User: The site on this Clostridia stress-response A/B barrel domain-containing protein features a glutamate, a negative charge on a strand beside a helix. How does a nanobody engage it?

Target: MIKHISMFRLSQSTDEPEQTEKLLFVKTQLEALPKEIDFIKESFVGTALFDVPSVSPPLLSFCDLVQILTFDTAEAAAAYPPHPAHLSLSKICSPLLSEIASIDFEI

Starting nanobody: QVQLVESGGGSVQAGGSLRLSCAASGTLFSVFSLGWFRQAPGKEREGVAALSLWIDRTYYADSVKGRFTVSLDNAKNTVYLQMNSLKPEDTALYYCAAALRWVKDVLRPENYDYWGQGTQVTVSA

Predicted structure:
């Protein structure tokens, strides 16, 4: 089985409510992908913890969101990036993002 | 890992055309962008054209827009740069590069992680 982990950084906004709207929009789009891509076996989308009370100073998060997908095979994982639903999501989310990195590994 | 090997450089008269190739070995599914860069003697390396695989979009420097075309042949894992209406100012060492991260500014060399060794393009007046 292949795990695909993607880390997303939002583009910066001077307005905190606007930044929260970006987060929720991107999260919602990522969570909808399994409905369009039937070879995604598992999907999780998480948001970074910035205001953890027990940590001082506040953590500088490497990313704002993480997506964790599970595929049965390496062939399925390789079919994900060019999939039309993924490309459509990428185009509508890219104006709200500044950076993306990903890693694949076998479990 | 991604390894990049450029070919197709050479000498041509102004107004001519060349097609550069960049053969990529390894898998491209971890690559977010593929780009062509150039460096003329005494100048800094500059972005020429790039393909963002994440959003399936091409980008061009203003100096080459309308004259150069970047494309990818997935079956051959090969990136092409078609260069038409060449000018003496296009004379440079041309590099192929791959980025493992997507960033908005895909024409900046510092955003790229793997580099080919380059292929020389010389355009005579």

Advisor: CDR3 lies along that strand, CDR2 meets the helix, and CDR1 reaches target A78 and D104. Numbering is sequential along each chain, not an antibody scheme. All structures and binding effects here are a model's informed guesses, not measurements. Each round edits the incumbent, the best design so far.

User: What do F29S and W54Y do?

Advisor: Binder F29 rests on target A78 and D104; binder W54 hydrogen-bonds to target S90 and packs against S90, S94, L97 and I100. Predicted binding is much weaker, with no reliable pose. Either edit could be responsible.

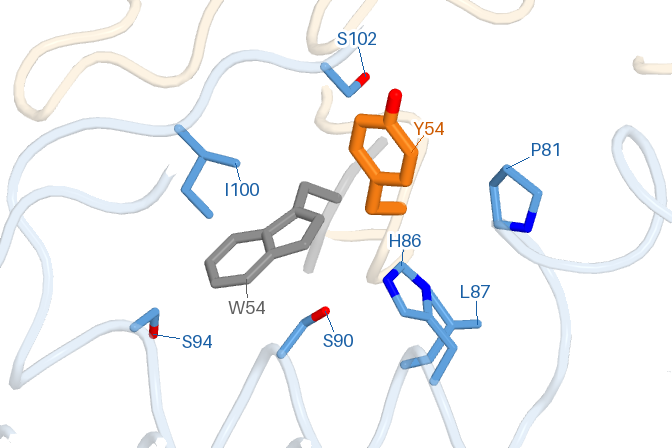
W54Y overlaid on the earlier pose near target S90 and I100, with the old side chain gray, the new orange and the target blue. Each close-up shows one of several predicted models, with close polar atoms joined by dashes; the description keeps to bonds found in a majority of the models.

User: And L100N with R101G?

Advisor: Binder L100 grazes target A101, while binder R101 packs there and forms a salt bridge with the glutamate, E99. Predicted affinity decreases sharply, and no clear pose emerges. Losing the charge pair is a plausible cause, though not isolated.

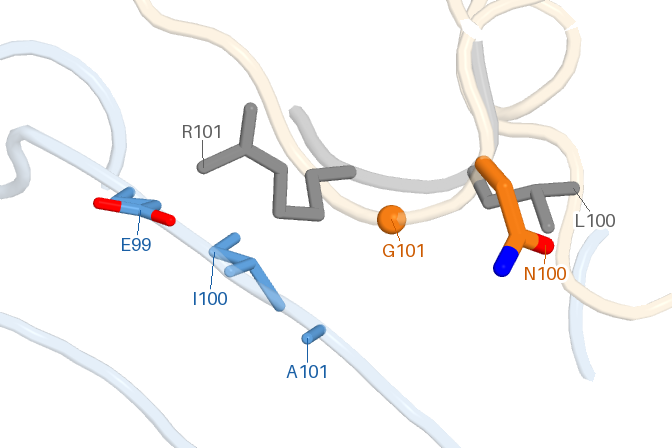
R101G and L100N overlaid on the earlier pose near target E99 and A101.

User: What about F32V and R101A?

Advisor: Binder F32 covers target I100, A101 and S102, and R101 pairs with target E99. The modelled interaction gets far weaker, leaving placement uncertain. Both side chains shrink, so either may matter.

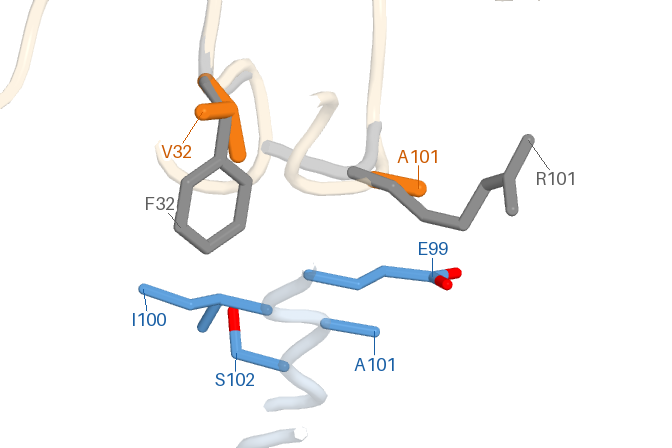
F32V and R101A overlaid on the earlier pose along target E99 to S102.

User: F29Y alone?

Advisor: The binder's ring sits against target A78 and D104. Predicted binding is much weaker, without a dependable pose. The added hydroxyl may be hard to accommodate in this design.

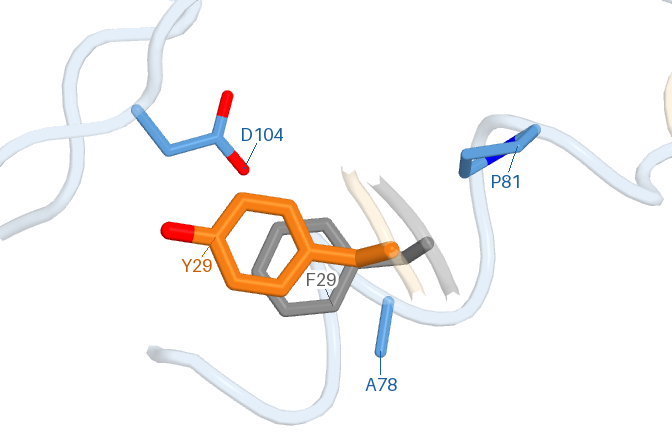
F29Y overlaid on the earlier pose near target A78, P81 and D104.

User: How about V103N with V106T?

Advisor: Binder V103 packs against target E99; V106 has no lasting contact. Predicted affinity increases, making this the incumbent. N103 only brushes target S98 and E99, T106 stays clear, and binder K104 loses its hydrogen bond to target P95's backbone. Polar groups may suit these spots, but the contacts don't explain the gain.

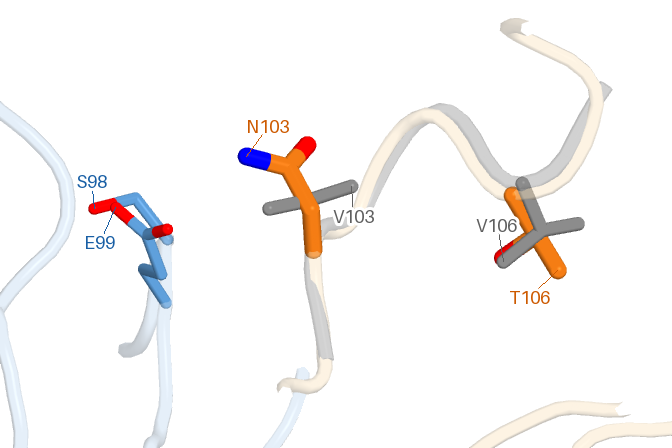
V103N and V106T, shown with target S98 and E99.

User: What happens with W102P?

Advisor: Binder W102 lies across target S94 and L97 through I100, sharing a backbone hydrogen bond with I100. The modelled interaction gets much weaker, and the pose is unresolved. Proline lacks both the broad ring and a backbone NH, probably disrupting packing and strand pairing.

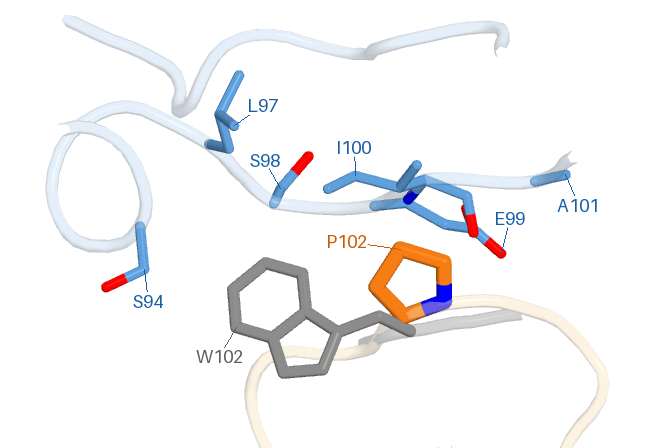
W102P overlaid on the earlier pose near target L97 to I100.

User: L100I and N103D?

Advisor: Binder L100 now skims target S102, and N103 skims S98 and E99. Predicted binding is weaker. I100 in the binder keeps that light touch, but D103 puts a negative charge near target E99, suggesting repulsion.

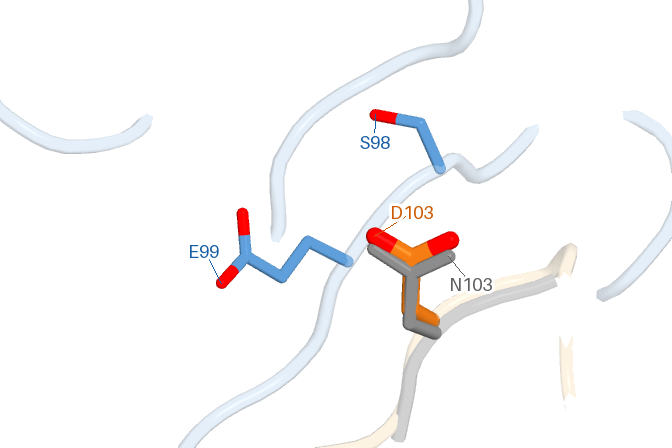
N103D beside target S98 and E99.

User: What do F29K and W54H give?

Advisor: Binder F29 contacts target A78 and D104, while W54 spans S90, S94, L97 and I100. Predicted affinity decreases steeply, with no trustworthy pose. Lysine may replace the flat ring poorly, though the edits aren't separated.

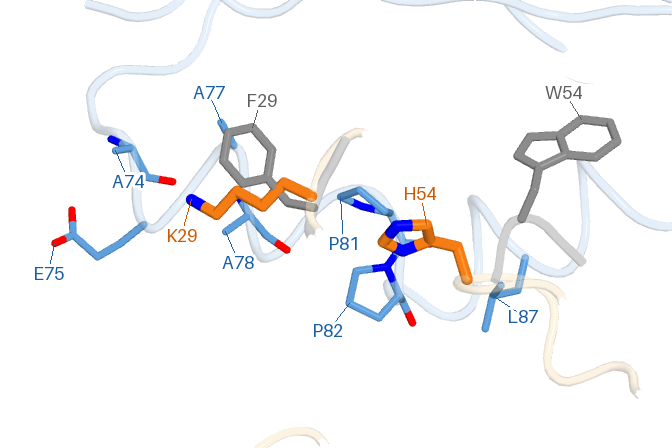
W54H and F29K overlaid on the earlier pose near target A78, P81 and L87.

User: And W54S?

Advisor: Binder W54 has that broad packing, plus hydrogen bonds to target S90. The modelled interaction gets stronger, and the edit is kept. S54 retains only the backbone hydrogen bond to S90, and binder I55 leaves target K91. Perhaps tryptophan crowds the helix; many contacts need not mean a favorable fit.

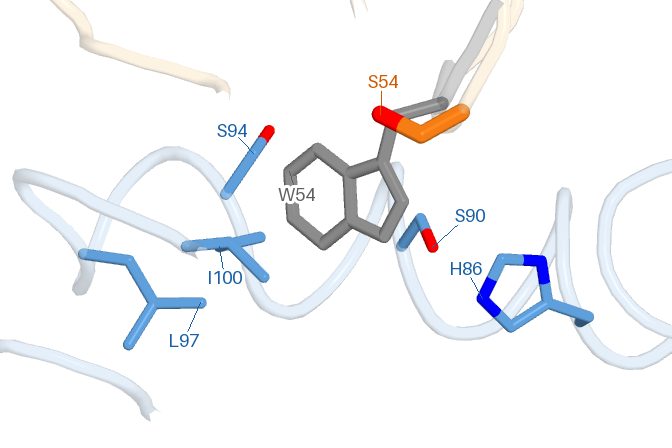
W54S near target S90, S94, L97 and I100.

User: S54H with I55L?

Advisor: Binder S54 bonds through its backbone to target S90, and I55 packs on S90 and S94. Predicted binding is weaker. H54 trades that bond for packing on target P81, L55 keeps both serine contacts, and binder W102 loses target S94. The loop may sit differently, through either edit.

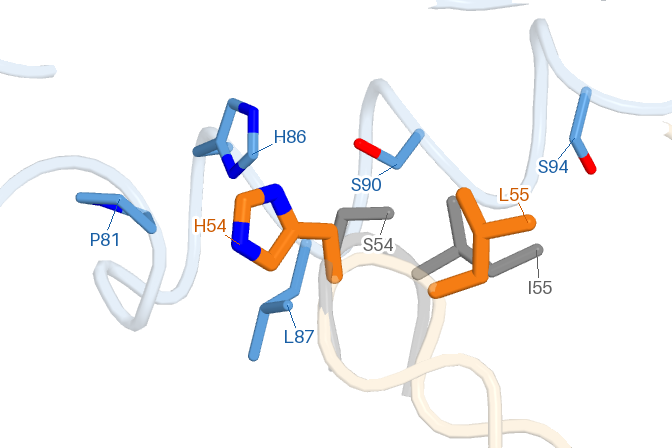
I55L and S54H near target P81, S90 and S94.

User: What about F29Y and I55L?

Advisor: Here binder F29 rests on target A78, and I55 on S90 and S94. Predicted affinity decreases greatly, and no convincing pose remains. That echoes tyrosine's earlier result, though leucine may contribute.

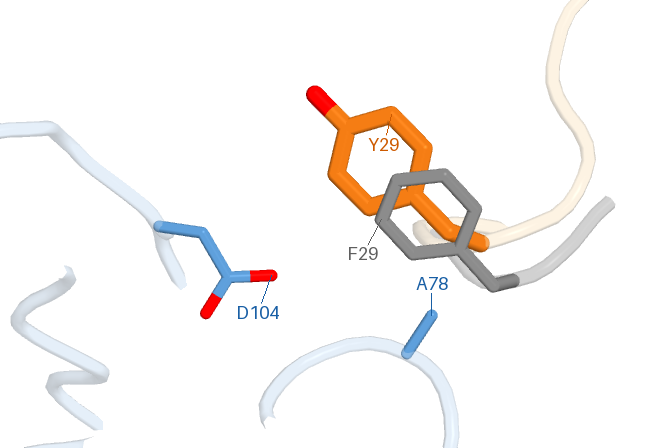
F29Y overlaid on the earlier pose near target A78 and D104.

User: F29S together with R101D?

Advisor: Binder F29 touches target A78; R101 touches A101 and salt-bridges E99. The modelled interaction gets far weaker, with no settled placement. Aspartate would likely repel the glutamate, and the ring is gone too.

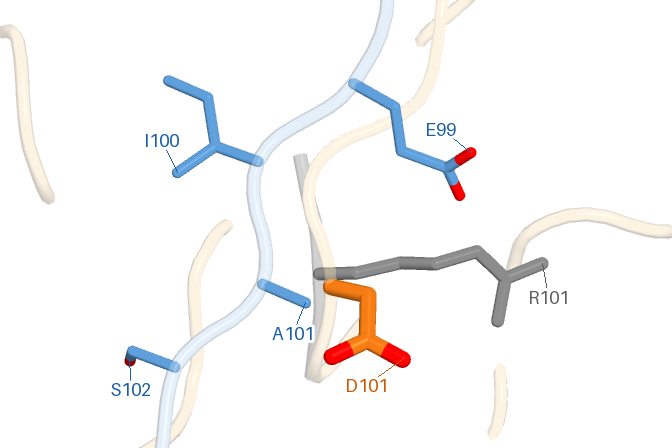
R101D overlaid on the earlier pose near target E99 and A101.

User: What does I55L do by itself?

Advisor: Binder I55 leans on target S90 and S94. Predicted binding is weaker. Leucine touches both, but binder S54 loses its backbone hydrogen bond to target S90. Moving the side chain's branch point may shift the loop.

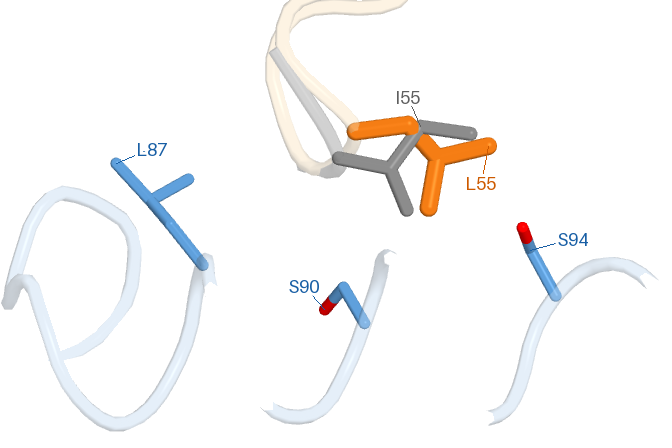
I55L near target L87, S90 and S94.

User: How do L53F and W102M fare?

Advisor: Binder L53 just reaches target L87; W102 covers S94 and L97 through I100, bonding to I100's backbone. Predicted affinity decreases heavily, without a credible pose. Methionine can still make backbone bonds, so the missing ring is suspect, as is added bulk at binder position 53.

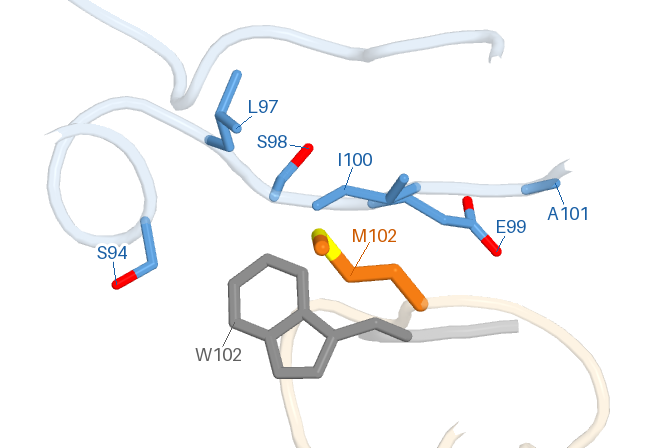
W102M overlaid on the earlier pose near target L97 to I100.

User: And S30N with S54H?

Advisor: Binder S30 has no persistent contact, and S54 has its backbone bond to target S90. Predicted binding is stronger, giving a new incumbent. N30 lightly touches target S102 and D104, and H54 grazes L87, S90 and I100. Binder F29 gains target P81 and I55 regains K91, while W102 loses S94. Better seating of CDR1 and CDR2 may explain it, but neither edit earns sole credit.

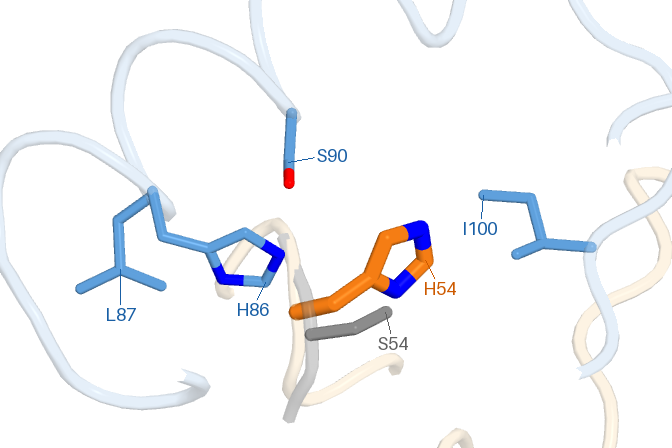
S54H near target L87, S90 and I100.

User: F29Y and I55L on this incumbent?

Advisor: Binder F29 now packs on target A77, A78, P81 and D104, and I55 on S90, K91 and S94. The modelled interaction gets weaker. Y29 hydrogen-bonds to target D104 but loses P81, and L55 loses K91. Binder F32 picks up target S102, and H54 picks up P81. The new contacts apparently don't repay the losses.

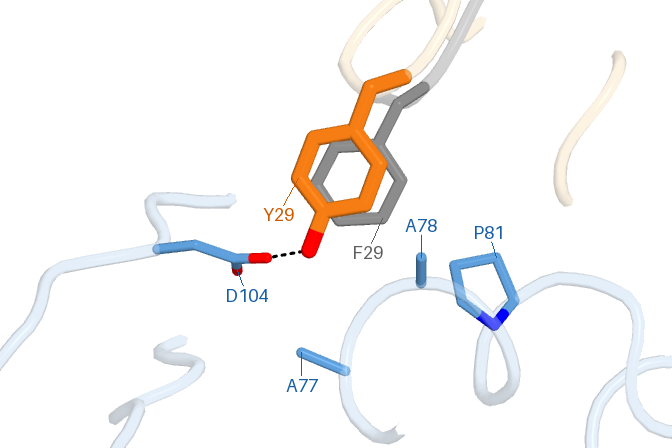
F29Y among target A77, A78, P81 and D104.

User: And just I55L here?

Advisor: Binder I55 contacts target S90, K91 and S94. Predicted affinity decreases markedly. Leucine again loses K91, and binder H54 takes over target P81 from F29. Isoleucine's shape seems to keep the loops seated. This drop exceeds the previous one, so tyrosine isn't necessarily harmful in this setting.

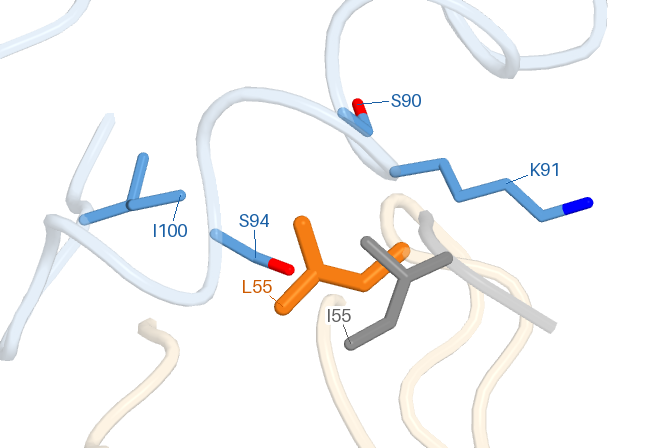
I55L near target S90, K91 and S94.

User: What about F29P with N30D?

Advisor: Binder F29 covers target A77, A78, P81 and D104, while N30 brushes S102 and D104. Predicted binding is far weaker, and the pose is undetermined. Proline removes the aromatic ring, and aspartate may repel target D104.

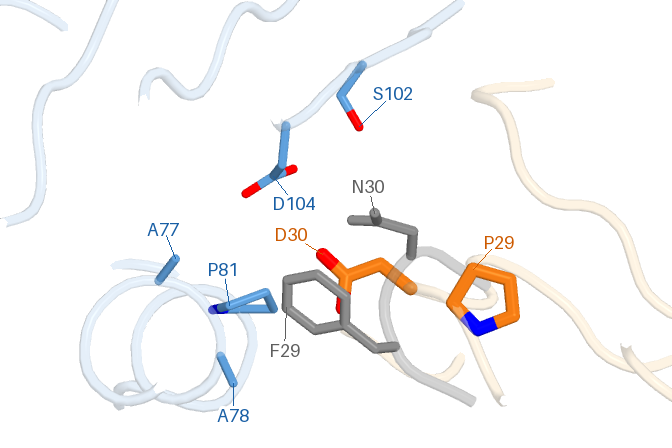
F29P and N30D overlaid on the earlier pose near target A78, P81 and D104.

User: Which design comes out best, and what does this target want?

Advisor: The best carries S30N, W54H (by way of serine), V103N and V106T. Its predicted binding is much stronger than the start's, with a confidently modelled interface.

Final nanobody: QVQLVESGGGSVQAGGSLRLSCAASGTLFNVFSLGWFRQAPGKEREGVAALSLHIDRTYYADSVKGRFTVSLDNAKNTVYLQMNSLKPEDTALYYCAAALRWNKDTLRPENYDYWGQGTQVTVSA

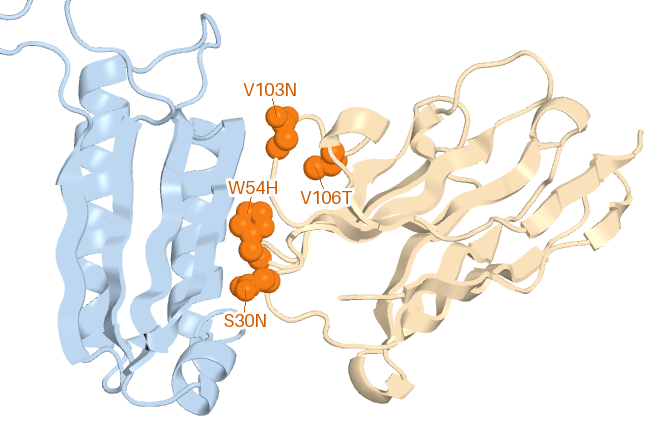
The final complex, with the target pale blue, the binder pale orange and side chains that differ from the start as orange spheres.

Along the target's strand, the predictions favor a positive charge, binder R101, facing E99, and a broad aromatic, binder W102, over target L97 to I100. Backbone hydrogen bonds join binder W102 to target I100 and binder K104 to target S98, while binder F32 also packs on target I100. The case for R101 and F32 rests on paired edits.

Elsewhere, they favor phenylalanine at binder 29 against target A77, A78, P81 and D104, and isoleucine at binder 55 against target S90, K91 and S94. Binder 54 can be smaller than tryptophan, and neutral polar residues appear to suit binder 30, 103 and 106. They disfavor leucine at binder 55, proline at 102, loss of the ring at 29 and, more tentatively, negative charges near target E99 or D104.